Engineer: The target is a bacterial DUF5615 domain-containing protein, with this sequence: MRVLLDECVPWPMHKLLAGHDCTSTQWRGWKGIKNGDLIRLAEQEFDLFITSDQNLRYQQNLAGRRLAILELSTTDLRRILTASGDIVAAVATIGSGDFRHLEIP

The starting minibinder is: SNLIARIPGFNPDFLEEIREDIVRASRRVRAGLPTGETADDIFAAYYAPPYSAEELDEIAAELEELVRRARRAHQ

Structure prediction before any mutation:
Amino acid sequence: MRVLLDECVPWPMHKLLAGHDCTSTQWRGWKGIKNGDLIRLAEQEFDLFITSDQNLRYQQNLAGRRLAILELSTTDLRRILTASGDIVAAVATIGSGDFRHLEIP
Amino acid sequence: SNLIARIPGFNPDFLEEIREDIVRASRRVRAGLPTGETADDIFAAYYAPPYSAEELDEIAAELEELVRRARRAHQ
Repeated sequence: MRVLLDECVPWPMHKLLAGHDCTSTQWRGWKGIKNGDLIRLAEQEFDLFITSDQNLRYQQNLAGRRLAILELSTTDLRRILTASGDIVAAVATIGSGDFRHLEIP
Repeated sequence: SNLIARIPGFNPDFLEEIREDIVRASRRVRAGLPTGETADDIFAAYYAPPYSAEELDEIAAELEELVRRARRAHQ
């Protein structure tokens, strides 16, 4: 999959996703773009968007979009790395247009 | 102890690569150098809350243990 990481998601996480083409909103120059515009742009070039923005599903109409979204409950590097198995499993099982919330303790 | 190894597509070497990036970031912080000048470590310090060198060392040590357990499960 072509995977876009939100700027608040720790970049080291991309190494857990080595079978995928990862980049970040920062590298794309998309930092600070409104969520509606970001989702439209991301859907054109990516298959999966990984974010910690807890408001995205309440602000945006995600129904009928191709872009899959994985929402992480935290941006804390230590907690994310401890949950690395759950993250890999979520990415391996997420389908087109899915929205999935991953609660990381 | 081998839960991580049972996950499809999971490879303990990916955790080791992250551990190596964190060790490099810790060394650069101690030296007063910018972290993230190479593609492999450019984001280790920028995308997480700012960590001290001591905190990065602690995270690296925790990862070393996770890598060891995951590799043992693959044997």

Analyst: Every structure and every effect on binding described here is computed rather than measured.

Engineer: The first trial changes binder Phe14 to Glu and Asp40 to Arg. How does it fare?

Analyst: It ranks lower than the start, which remains the baseline, our best design so far. Neither version has a reliable position on the target, so contacts cannot explain the drop.

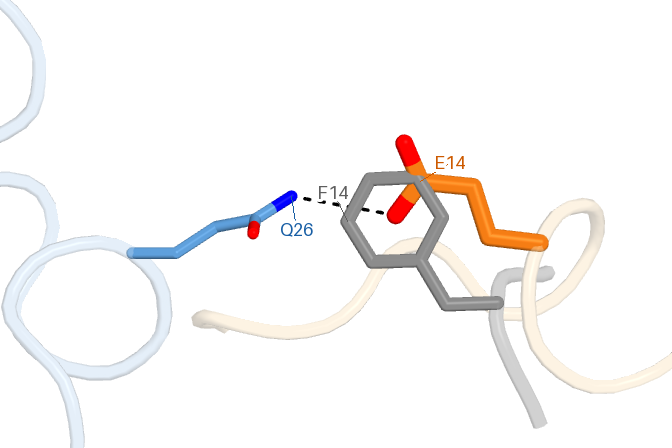
Phe14 to Glu, with the old binder laid onto the new pose, the old side chain gray, the new one orange and target Gln26 blue. Only one of the repeated predictions is pictured each time, with dashes for its possible hydrogen bonds; the description keeps to bonds found in a majority of the models.

Engineer: What about binder Glu17 to Asp, Ile22 to Met, Asp40 to Glu and Tyr47 to Phe?

Analyst: That scores below the baseline. The edits are chemically conservative, and the binder's placement stays uncertain.

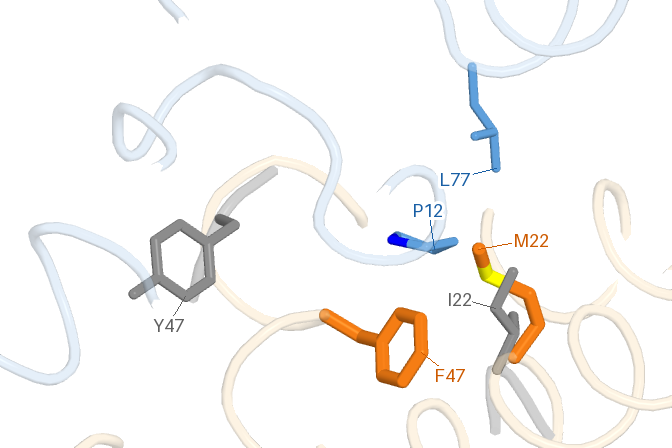
Tyr47 to Phe and Ile22 to Met near target Pro12 and Leu77, with the old binder laid onto the new pose.

Engineer: And binder Ile18 to Lys with Phe43 to Ile?

Analyst: The pair is computed to be unfavorable. It adds a charge and removes an aromatic ring, but there are no trustworthy contacts to compare.

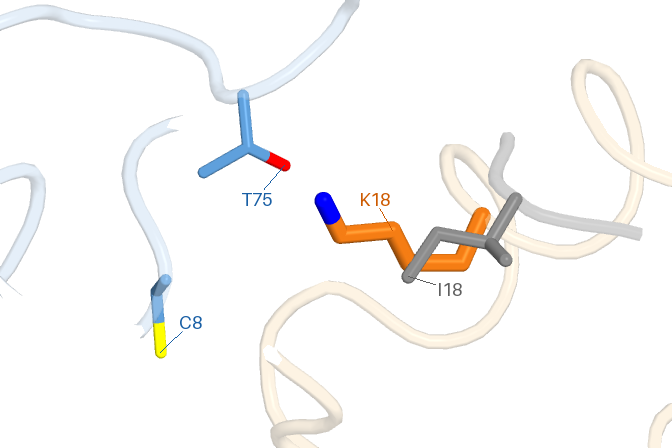
Ile18 to Lys near target Cys8 and Thr75, with the old binder overlaid on the new pose.

Engineer: Suppose the binder changes Leu15 to Tyr and Tyr51 to Arg.

Analyst: It ranks lower. How the proteins meet is still unresolved, and so is the cause.

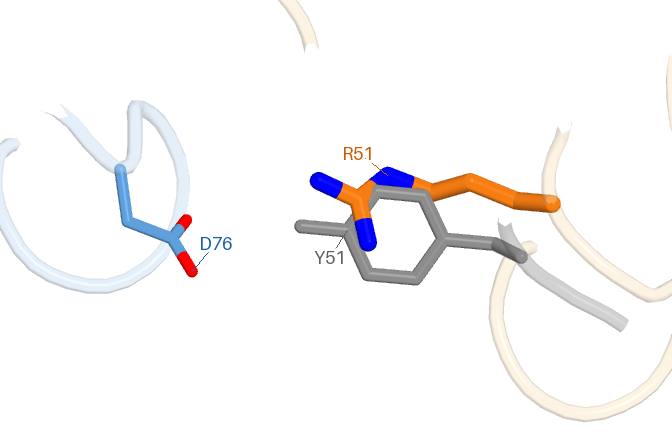
Tyr51 to Arg near target Asp76, with the old binder overlaid on the new pose.

Engineer: How does binder Phe10 to Met with Tyr47 to Gln do?

Analyst: It scores about level with the baseline and is not kept. Replacing both rings with flexible side chains leaves the placement in doubt.

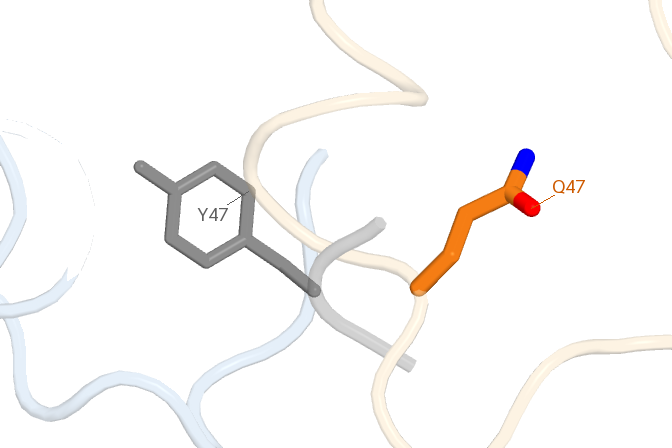
Tyr47 to Gln, with the old binder laid onto the new pose and no target residue near enough to draw.

Engineer: What happens with binder Phe10 to Thr and Ile18 to Asp?

Analyst: The modelled interaction gets weaker. Both edits swap hydrophobic side chains for polar ones, though the pose is too uncertain to identify any lost contact.

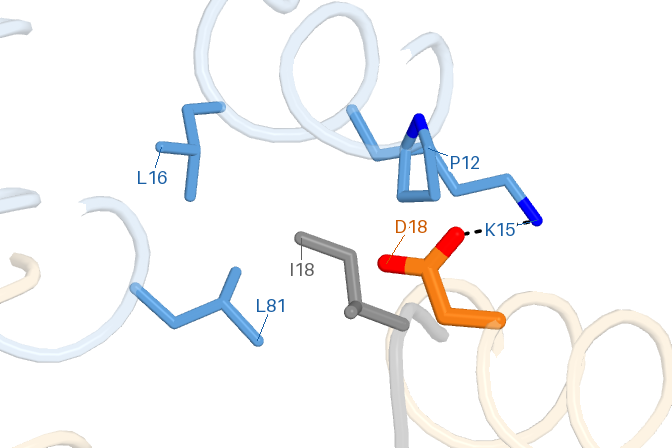
Ile18 to Asp, with target Pro12, Lys15, Leu16 and Leu81.

Engineer: And binder Pro8 to Thr, Leu15 to Ser, Phe43 to Tyr and Ile59 to Asp?

Analyst: That set ranks lower, again without a dependable interface to interpret. The start is still the baseline.

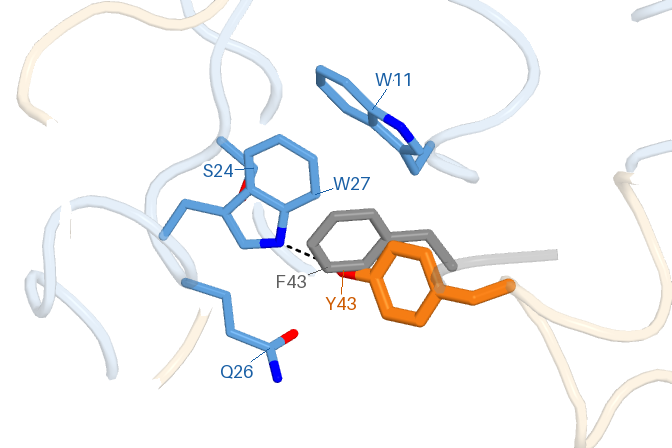
Phe43 to Tyr, with target Trp11, Ser24, Gln26 and Trp27.

Engineer: What about binder Asp41 to Glu and Tyr47 to Trp?

Analyst: It scores above the start and becomes the baseline. The binder now has a credible pose, in which its Trp47 rests against target Trp11, Pro12 and Leu77, while its Glu41 makes no consistent contact. Tryptophan's broad double ring plausibly covers this hydrophobic patch better than tyrosine, phenylalanine or glutamine. That makes Trp47 the likelier contributor, although the trial does not separate the edits.

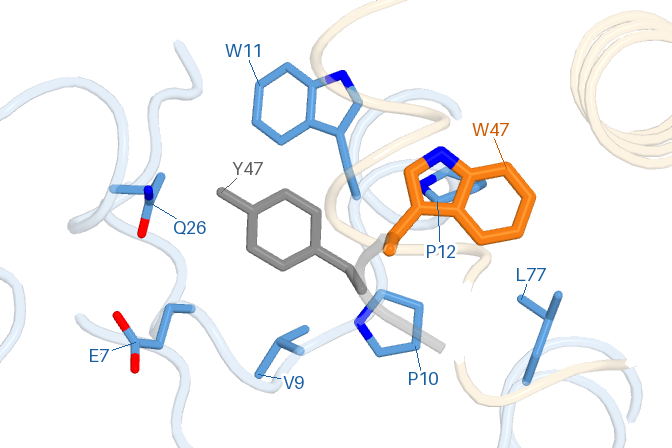
Tyr47 to Trp, with target residues including Trp11, Pro12 and Leu77.

Engineer: On that binder, what do Phe14 to His, Phe43 to Glu, Ala44 to Leu and Glu62 to Ala do?

Analyst: The modelled interaction gets much stronger, and all four edits join the baseline. Binder Glu43 lies against target Trp11 and Trp27, as the phenylalanine does, but adds a hydrogen bond to Trp11. Glutamate can do both because its carbon stem fits against rings while its carboxylate accepts a bond from tryptophan's NH.

Binder His14 keeps the contact with target Ala18, and binder position 44 has no lasting contact before or after. Binder Ala62 only grazes target Arg78, giving up the glutamate's packing and salt bridge, and binder Glu58 loses its bridge to that arginine too. Meanwhile, the unedited binder Tyr46 settles against target Trp11 and Trp27 and gains a hydrogen bond to Ser24. A better fit around the tryptophans may outweigh the lost salt bridges, but no single edit can take the credit.

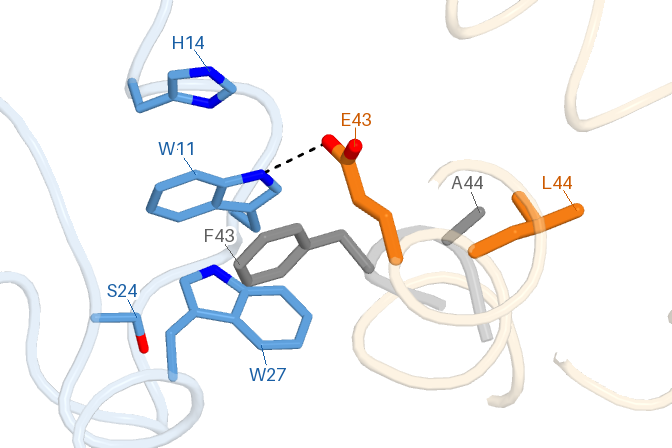
Phe43 to Glu and Ala44 to Leu, with target Trp11, His14, Ser24 and Trp27.

Engineer: How about binder Leu15 to Ile and Ala39 to Glu?

Analyst: This is computed to be unfavorable, so the baseline holds. Binder Leu15 brushes target Leu16, Leu81 and Ser84, whereas isoleucine misses Leu81. Neither residue at binder position 39 engages the target steadily. Elsewhere, binder Tyr46 loses its hydrogen bond to the backbone of target Glu7, and binder Leu66 comes away from target Thr82, which suggests a shift in how the helices sit.

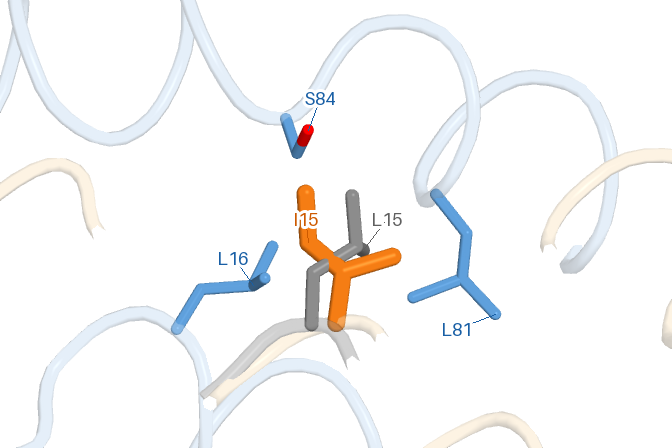
Leu15 to Ile, with target Leu16, Leu81 and Ser84.

Engineer: And binder Leu15 to Asn, Ile18 to Gln, Ile22 to Tyr and Glu43 to Tyr?

Analyst: That design is far less likely to bind, by the model, and can no longer be placed reliably. In the baseline, Ile18 on the binder's first helix nestles among target Pro12, Lys15, Leu16 and Leu81, while binder Leu15 and Ile22 lightly touch the target's leucines. More polar side chains probably suit this greasy surface poorly. The glutamate that bonds to target Trp11 also goes, so the cause may be shared.

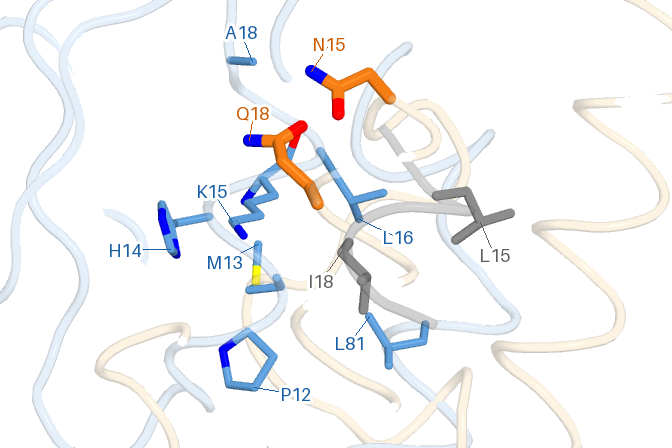
Ile18 to Gln and Leu15 to Asn, laid onto the baseline pose, with target residues including Pro12, Lys15, Leu16 and Leu81.

Engineer: What comes of binder Phe10 to Thr, His14 to Asp, Leu15 to Tyr and Leu63 to Tyr?

Analyst: It ranks far lower, with no clear pose. In the baseline, the binder's loop residue Phe10 covers target Ser84, Gly85 and Val88, where glycine's lack of a side chain leaves room for a ring. Binder His14 meets target Ala18, and binder Leu63 sits against target Leu81, which binder Leu15 also brushes. Threonine may cover too little and the tyrosines may crowd the fit, but their effects are entangled.

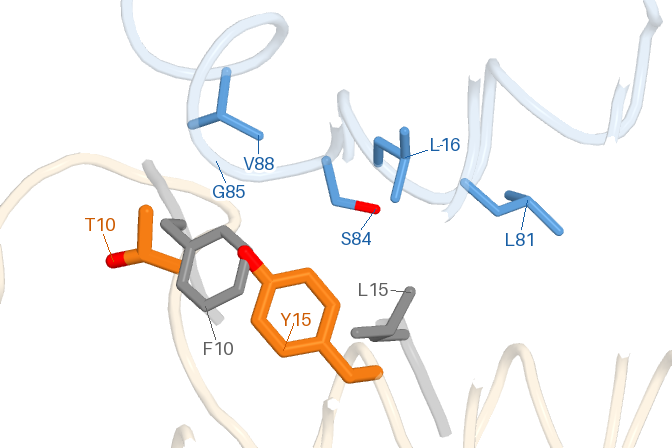
Leu15 to Tyr and Phe10 to Thr, with target Leu16, Leu81, Ser84, Gly85 and Val88.

Engineer: Suppose the binder's third helix changes Glu58 to Asp and Ala61 to Asp.

Analyst: The ranking is essentially unchanged, and the baseline stays. Neither original residue holds a steady contact. Afterward, binder Asp58 just skims target Arg78 and binder Asp61 remains unengaged, so the added negative charge appears to find no firm partner.

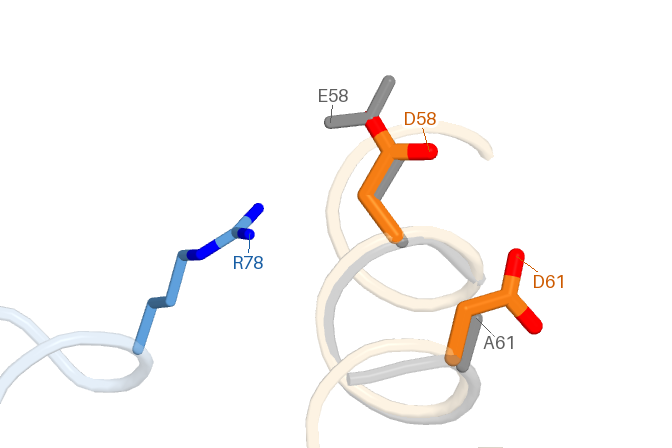
Glu58 to Asp and Ala61 to Asp, with target Arg78.

Engineer: What about binder Glu43 to Phe and Trp47 to Tyr, which restores both starting residues?

Analyst: The modelled interaction gets much weaker. Neither position keeps a steady contact, giving up their packing against target Trp11, Pro12, Trp27 and Leu77 and the hydrogen bond to Trp11. Binder Tyr46 also loses its bonds to target Glu7 and Ser24 and its contact with Gln26. A new hydrogen bond from binder His14 to the backbone of target Lys15 does not compensate. Since binder Phe43 does reach the target in the earlier baseline containing Trp47, these second-helix residues seem to depend on one another.

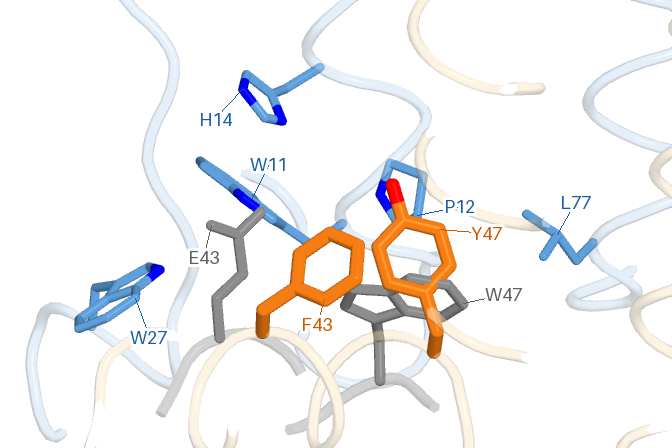
Trp47 to Tyr and Glu43 to Phe, with target Trp11, Pro12, His14, Trp27 and Leu77.

Engineer: And binder Trp47 to Leu with Ile59 to Ala?

Analyst: It scores far below the baseline. Binder Leu47 reaches target Pro12 but not Trp11 or Leu77, while binder Ala59 still meets target Leu77 and Arg78. The hydrogen bonds from binder Glu43 to target Trp11 and from binder Tyr46 to target Glu7 disappear. Binder His14 trades its contact with target Ala18 for a backbone bond to Lys15. This suggests position 47 needs breadth as well as hydrophobicity, though the smaller side chain at 59 may contribute.

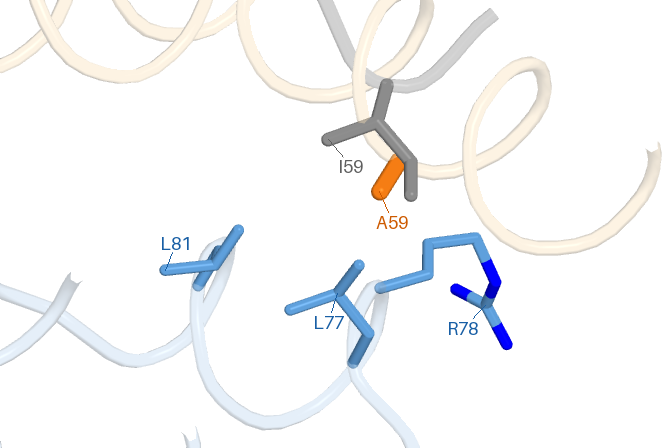
Ile59 to Ala, with target Leu77, Arg78 and Leu81.

Engineer: How does binder Pro8 to Ser with Tyr46 to Leu fare?

Analyst: It is computed to be strongly unfavorable, and the pose becomes uncertain. In the baseline, binder Tyr46 fits against target Glu7, Trp11, Gln26 and Trp27, with hydrogen bonds to the Glu7 backbone and Ser24. Leucine has neither the ring nor the hydroxyl for that role. Binder Pro8 only grazes target Val88 and Ala92, but replacing it could loosen its loop.

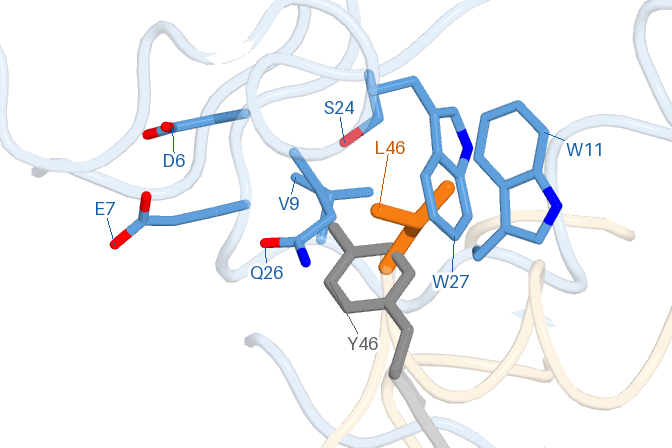
Tyr46 to Leu, laid onto the baseline pose, with target residues including Glu7, Trp11, Ser24, Gln26 and Trp27.

Engineer: And binder Pro8 to Ser with His14 to Ala?

Analyst: That ranks far lower, without a dependable placement. Alanine may be too short to reach target Ala18 as histidine does. Both trials containing Pro8 to Ser fall sharply, so proline's rigidity may matter despite its faint contacts, but neither isolates it.

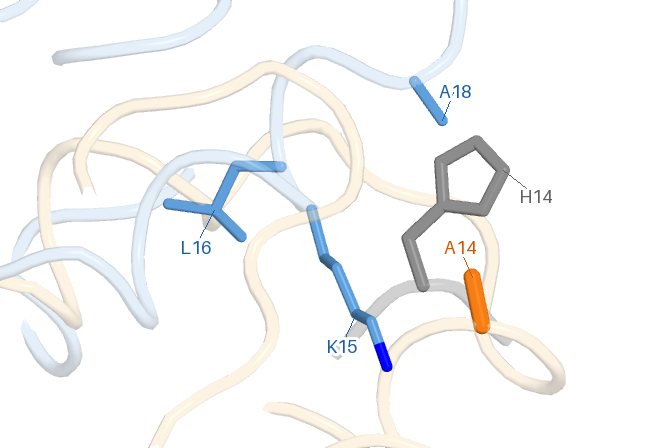
His14 to Ala, laid onto the baseline pose, with target Lys15, Leu16 and Ala18.

Engineer: Which design is best overall?

Analyst: The baseline carrying Phe14 to His, Asp41 to Glu, Phe43 to Glu, Ala44 to Leu, Tyr47 to Trp and Glu62 to Ala. It ranks far higher than the start and has a confidently predicted interface.

Its sequence is: SNLIARIPGFNPDHLEEIREDIVRASRRVRAGLPTGETADEIELAYWAPPYSAEELDEIAAALEELVRRARRAHQ

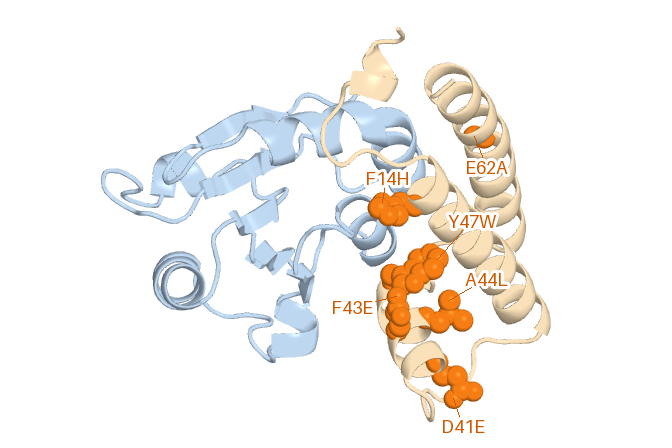
The whole final complex, with the target pale blue, the binder pale orange and side chains that differ from the start as orange spheres.

Engineer: What does this target want from a binder?

Analyst: The predictions favor a second helix that combines packing with hydrogen bonds around target Trp11 and Trp27. That means a broad tryptophan at binder position 47, a tyrosine at 46 bonding to target Glu7 and Ser24, and a glutamate at 43 bonding to target Trp11, with binder Ile42 against target Trp27.

Around this they favor hydrophobic coverage: binder Ile7 and Phe10 over target Gly85 and Val88, binder Ile18 and Leu63 at target Leu81, binder Tyr51 and Ile59 at target Leu77, and binder Leu66 at target Thr82. Binder His14 meets target Ala18, and binder Asp21 forms a salt bridge with target Lys15, whereas bridges to target Arg78 appear dispensable.

As far as combined edits can show, the changes to avoid in the binder are smaller side chains at 46 or 47, polar ones at 10 or 18, and the loss of Pro8.